# Fitting a minibinder to a winged helix-turn-helix protein

The surface covered by this binder was largely helical, with aromatic side chains lying among lysines and a stretch of accessible backbone alongside. It belonged to a winged helix-turn-helix domain-containing protein from the Terrabacteria group. All structures and outcomes here are computed predictions, plausible but untested by experiment.

Target sequence: MLARIRVLTRRKGEVIIEKIEFGDLVLSLSTCELECNGKSIHLAYKEFEIMKLLMYHPKILTSKEELINSVWGNDREAIDNNVEAYISFLRKKLLFLKSKVTIKVIRKVGYHLEYSDA

Starting minibinder, 69 residues: GTEGVRRAIPEIREALRNPPDSMVRPIFQAITRAQKLARDPDDIAQLKELLLAIFDLHNRVSDRRAANQ

A model of the two together, with the target as the first chain:
């Protein structure tokens, strides 16, 4: 299943991404909320940035290094063990929403999203 | 097992009353471990409430740190 991206055009002709959809999830970029099955939950800032990246390229493996560079780039607080902590919180939030999307890890390669449409 | 979960729930609840930021991850881990063991519906429901509480705390701590950058 491919991601779906909804955009908003501002009065100055500026195009912004408003929502990203994958599987049963809708991520609102204006509110940092993840919606599924009529429920929504707020994502912490780093959870939001991770989820945004994974949902933008759901079929592409994103390495831990790429997550660090994209989400923590010039942030002086970037630490390898913080990625796993944020992934753990995200997984629990997905389970709370009863989403059929899971964050999969392929050891030493990276993370991607899977949607179990059964 | 089940007695361990019933003892853990009030301890987790007390820990959430005004925890330092460093306790967010230990509390989350305690809730996660208890959820794996819980079988009684009342315990399961209370752990869901505690999970929502730690989500809220984690969001506030993370957003505060981002605002201070």
């Amino acid at each position: 299943m491919l991601a779906r991206i909804r955009v908003l055009t501002r009065r100055k002709g500026e195009v912004i991404i408003e929502k990203i959809e994958f599987g049963d999830l809708v991520l609102s970029l204006s509110t940092c909320e993840l919606e599924c099955n009529g429920k929504s939950i707020h994502l912490a800032y780093k959870e939001f940035e991770i989820m945004k990246l994974l949902m933008y390229h759901p079929k592409i493996l994103t390495s831990k290094e790429e997550l660090i560079n994209s989400v923590w780039g010039n942030d002086r607080e970037a630490i390898d063990n913080n990625v796993e902590a944020y992934i753990s919180f995200l997984r629990k939030k997905l389970l709370f929403l009863k989403s059929k999307v899971t964050i999969k890890v392929i050891r030493k390669v990276g993370y991607h999203l899977e949607y179990s449409d059964a | 097992g089940t007695e361990g979960v019933r003892r853990a729930i009030p301890e987790i609840r007390e820990a959430l009353r005004n925890p330092p930021d460093s306790m967010v991850r230990p509390i989350f881990q305690a809730i996660t471990r208890a959820q794996k063991l819980a079988r009684d519906p009342d315990d399961i429901a209370q752990l869901k409430e505690l999970l929502l509480a730690i989500f809220d705390l984690h969001n506030r701590v993370s957003d505060r740190r981002a605002a201070n950058q």

The binder met the target with its second and third helices. Each candidate was made from, and compared with, the best design so far, called the parent.

## Tryptophan in place of Gln35

Against the parent, the candidate with tryptophan in place of Gln35 lost on predicted affinity. On helix 2, the glutamine had hydrogen-bonded to the target's Lys92. Tryptophan has no side-chain oxygen to accept that bond, a possible reason why the candidate could not be placed reliably. Gln35 stayed.

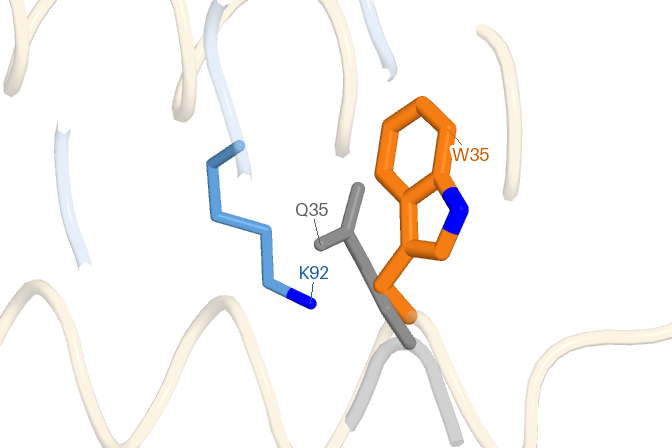
Tryptophan (orange) in place of binder Gln35 (gray), with target Lys92 (blue). Throughout, dashed lines are the polar contacts of just the one model drawn; the text goes by what most predictions agree on, which may be fewer bonds.

## Isoleucine in place of Val24, tryptophan in place of Phe55, asparagine in place of Asp63

Here isoleucine, tryptophan and asparagine were examined in place of Val24, Phe55 and Asp63, respectively. Predicted binding was diminished. In the parent, Val24 touched target Phe89, Asp63 bonded to the backbone of target Tyr45, and Phe55 nestled among target Ile41, Phe89, Lys92, Lys93 and Phe96. Tryptophan may have crowded that site, but no dependable complex emerged and no single substitution could be blamed. None was kept.

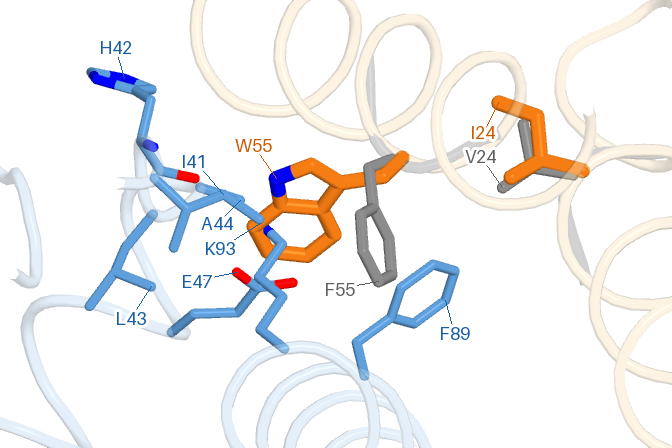
Tryptophan and isoleucine in place of Phe55 and Val24, overlaid on the parent's pose, with target Ile41, Phe89 and Lys93.

## Valine in place of Ala66

Consider valine in place of Ala66: it raised the computed affinity. Both residues lay against target Tyr45 from helix 3, and valine's larger nonpolar surface may have covered the ring better. A salt bridge also appeared between binder Arg65 and target Glu77. This candidate became the parent.

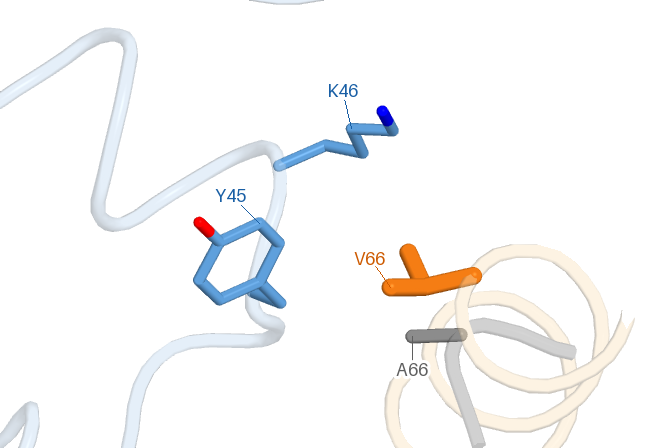
Valine in place of Ala66, with target Tyr45 and Lys46.

## Tryptophan in place of His58

With tryptophan in place of His58, the modelled interaction was severely undermined. The histidine, on helix 3, had hydrogen-bonded to target Glu47 and rested against target Tyr86 and Phe89. The larger ring may not have fitted in this parent, though there was no trustworthy structure to check. His58 remained.

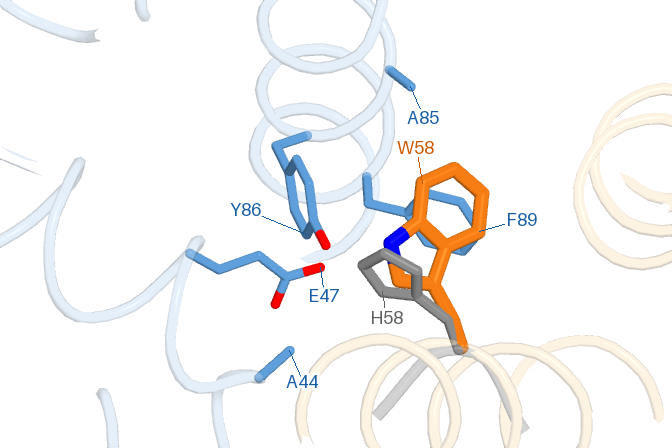
Tryptophan in place of His58, overlaid on the parent's pose, with target Glu47, Tyr86 and Phe89.

## Asparagine in place of Thr32

Given asparagine in place of Thr32, the binder was expected to bind more strongly. Threonine, on helix 2, had only grazed target Lys92, whereas asparagine lay against it and formed a hydrogen bond. That gain apparently outweighed the loss of binder Val24's contact with target Phe89 and of binder Arg65's salt bridge. Asn32 was carried forward.

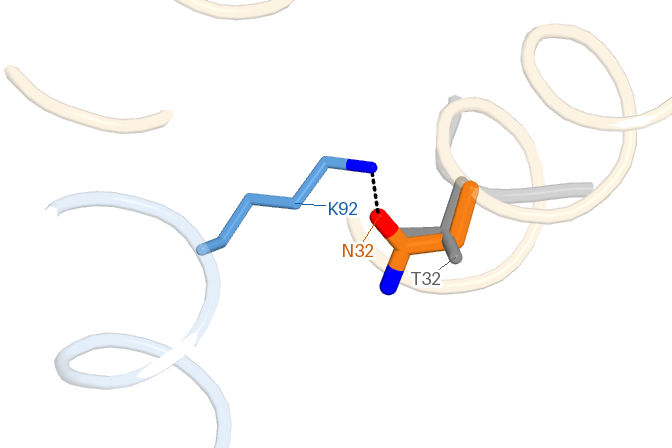
Asparagine in place of Thr32, with target Lys92.

## Asparagine in place of Asp63

Against the parent, the candidate with asparagine in place of Asp63 lost heavily on predicted affinity. The aspartate had linked helix 3 to the backbone of target Tyr45, and the candidate found no reliable binding position. Asparagine can also hydrogen-bond to backbone, so that contact did not explain the drop. The substitution was set aside.

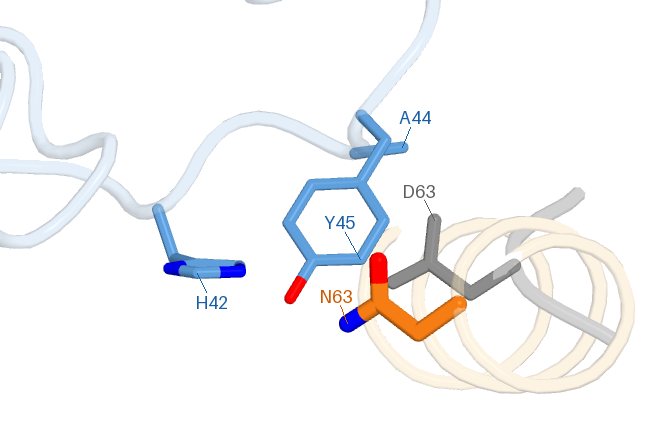
Asparagine in place of Asp63, with target His42, Ala44 and Tyr45.

## Tryptophan in place of His58, alongside Asn32

Here tryptophan in place of His58 was examined in the parent carrying Asn32. Computed binding was greatly diminished. No convincing arrangement replaced the histidine's contacts with target Glu47, Tyr86 and Phe89, and the parent was unchanged.

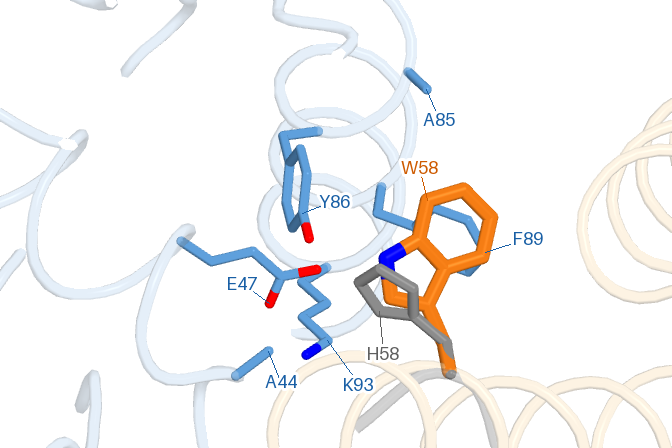
Tryptophan in place of His58, overlaid on the parent's pose, with target Glu47, Tyr86, Phe89 and Lys93.

## Threonine in place of Ser62

Consider threonine in place of Ser62, which sharply lowered the predicted affinity. The serine, on helix 3, had touched and hydrogen-bonded to target Tyr86, but threonine leaned on target Ala44 instead. Its extra methyl group may have kept the hydroxyl from reaching the tyrosine. Ser62 was retained.

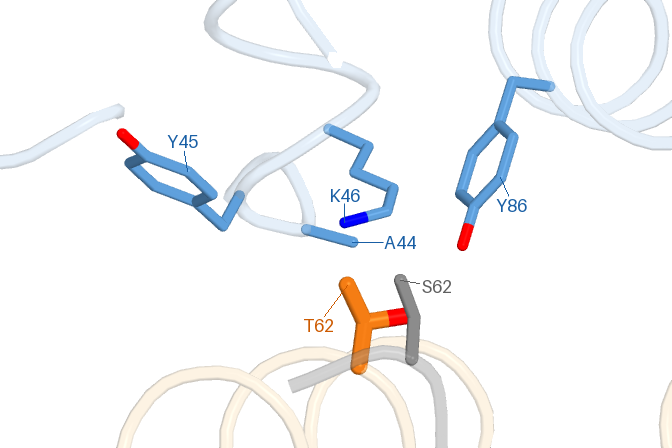
Threonine in place of Ser62, with target Ala44 and Tyr86.

## Phenylalanine in place of Arg25, asparagine in place of Asp63, alanine in place of Val66

With phenylalanine in place of Arg25, asparagine in place of Asp63 and alanine in place of Val66, the modelled interaction was reinforced. On helix 2, arginine had touched target Asn82 and Ala85, while phenylalanine covered target Ala85, Ser88 and Phe89. Binder Val24 and Ile54 also gained contact with that Phe89. Asn63 kept the backbone bond to target Tyr45, and Ala66 touched the same tyrosine but gave up valine's contact with target Lys46.

Better nonpolar packing was a plausible cause, although credit could not be divided. All three were carried forward, including the asparagine that had fared badly alone.

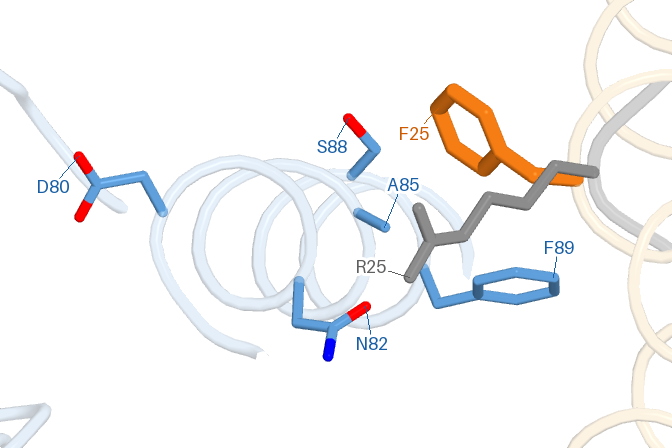
Phenylalanine in place of Arg25, with target Asn82, Ala85, Ser88 and Phe89.

## Alanine in place of Leu52

Given alanine in place of Leu52, the binder was expected to bind far less strongly. The leucine had reached from helix 3 to target Phe96. Alanine was probably too short to cover that ring, and the candidate's placement was uncertain. Leu52 stayed.

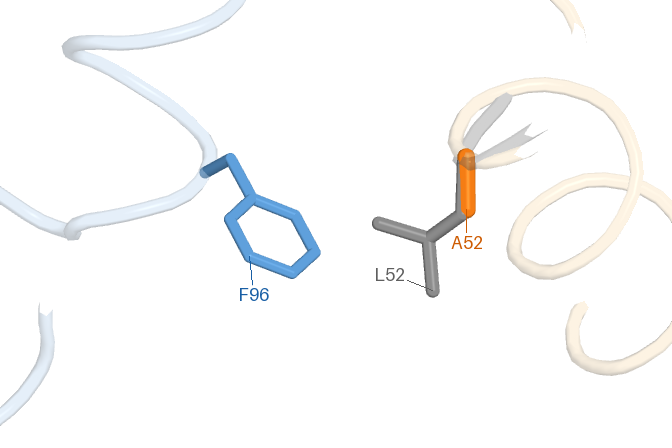
Alanine in place of Leu52, overlaid on the parent's pose, with target Phe96.

## Tyrosine in place of Ser62

Against the parent, the candidate with tyrosine in place of Ser62 lost badly on computed affinity. The hydrogen bond to target Tyr86 vanished, and the new ring only brushed target Ala44, Tyr45 and Tyr86. Binder Asn59 shifted its packing from target Ala44 to His42, and binder Val24 left target Phe89. As with threonine, a hydroxyl on a larger side chain seemed unable to do serine's job, so serine remained.

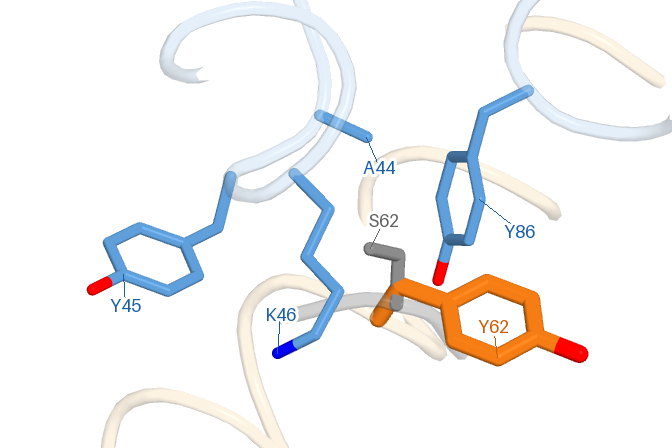
Tyrosine in place of Ser62, with target Ala44, Tyr45 and Tyr86.

## Methionine in place of Gln35

Here methionine was examined in place of Gln35, and predicted binding was diminished. The hydrogen bond to target Lys92 gave way to a glancing contact, and binder Lys48 lost touch with target Phe96. Like the tryptophan result at this position, this suggested that the amide mattered. Gln35 was kept.

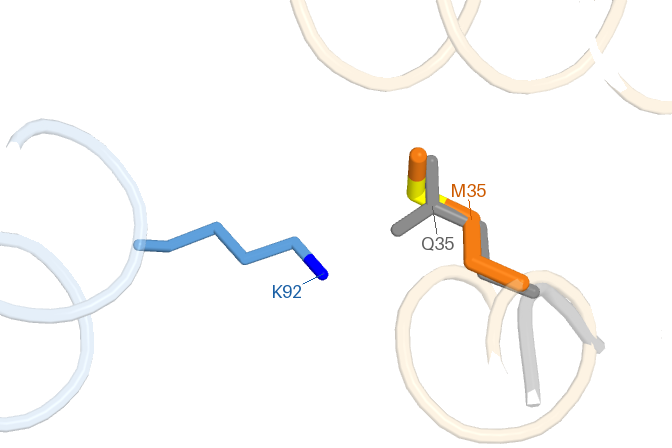
Methionine in place of Gln35, with target Lys92.

## Serine in place of Leu51

Consider serine in place of Leu51: modelled affinity fell steeply. The leucine, on helix 3, had lain against target Lys92, and no dependable complex was found without it. Lysine has a long hydrocarbon stem, which a small polar serine would probably cover poorly. Leu51 remained.

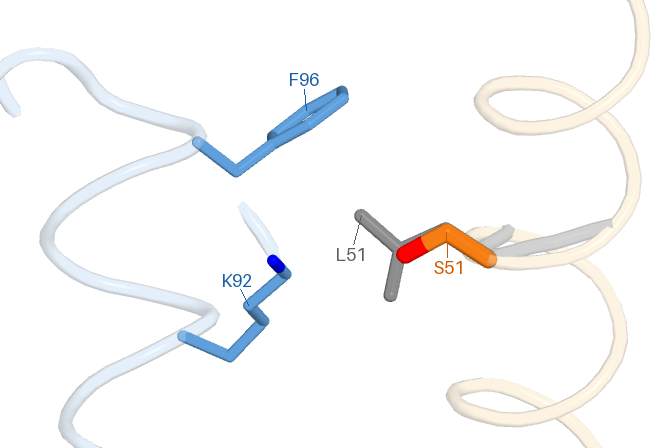
Serine in place of Leu51, overlaid on the parent's pose, with target Lys92 and Phe96.

## Methionine in place of Ile54

With methionine in place of Ile54, the predicted interaction was badly undermined. Both side chains met target Phe89 from helix 3, so the contacts offered no explanation. Methionine's greater flexibility may have carried a cost. Ile54 stayed.

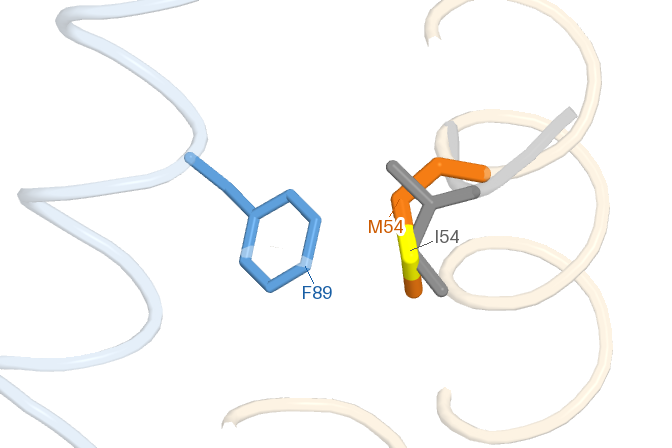
Methionine in place of Ile54, with target Phe89.

## Tryptophan in place of His58, alongside Phe25

Given tryptophan in place of His58, this parent was expected to bind more strongly. Tryptophan, which like histidine has a ring NH, preserved the hydrogen bond to target Glu47. It kept the packing against target Tyr86 and Phe89 and also reached Ala85, although binder Val24 and Ala66 lost their respective contacts with target Phe89 and Tyr45.

Since this substitution's previous failure, the parent had acquired Phe25, Asn63 and Ala66. Perhaps that background steadied an arrangement with room for the larger ring. Trp58 was carried forward.

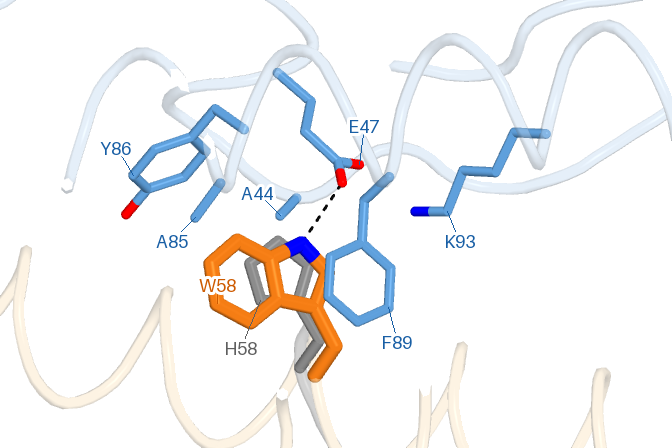
Tryptophan in place of His58, with target Glu47, Ala85, Tyr86 and Phe89.

## Glutamate in place of Lys48

Against the parent, the candidate with glutamate in place of Lys48 won on predicted affinity. The lysine, on helix 3, had held its positive charge near target Lys39. Glutamate kept the contact with target Phe96 and probably helped by relieving that repulsion, as no salt bridge appeared. It was adopted.

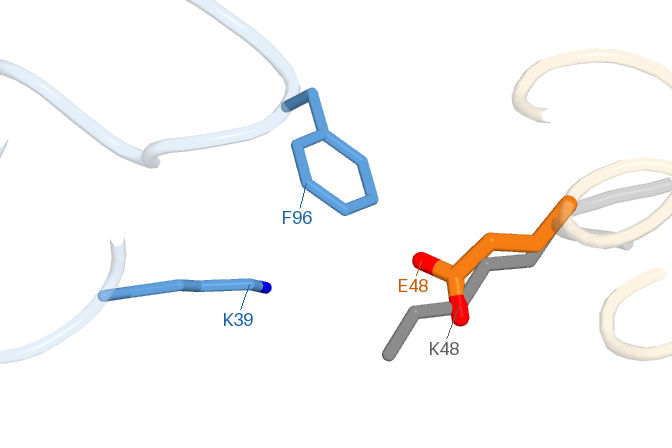
Glutamate in place of Lys48, with target Lys39 and Phe96.

## The resulting design and what the target wants

The Glu48 candidate was the best overall, with predicted binding far better than at the start. It differed from the starting binder by Phe25, Asn32, Glu48, Trp58 and Asn63.

Final sequence: GTEGVRRAIPEIREALRNPPDSMVFPIFQAINRAQKLARDPDDIAQLEELLLAIFDLWNRVSNRRAANQ

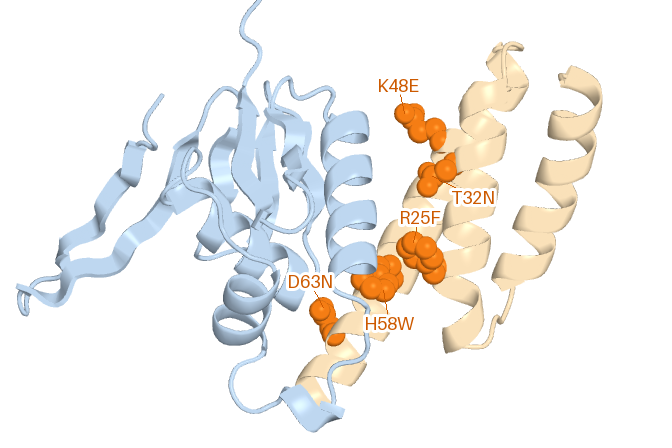
The whole final complex, with the target pale blue, the binder pale orange and side chains that differ from the start as orange spheres.

The predictions favored a nonpolar centre on the binder: Phe25, Phe28, Ile54, Phe55 and Trp58 around target Phe89, with Leu51 against target Lys92 and Leu52 against target Phe96. Around it they favored amides, with binder Asn32 and Gln35 bonding to target Lys92, and binder Asn59 to target Lys93 and the backbone of His42 and Ala44. Binder position 62 did best as a small serine beside target Tyr86, and position 48 as a glutamate.

They disfavored shortening the leucines, enlarging Ser62, removing the amide of Gln35, putting methionine in place of Ile54, or leaving a positive charge near target Lys39. Binder Trp58, bonded to target Glu47, and binder Asn63, bonded to the backbone of target Tyr45, were favored only in certain company, so such substitutions need judging afresh in each parent.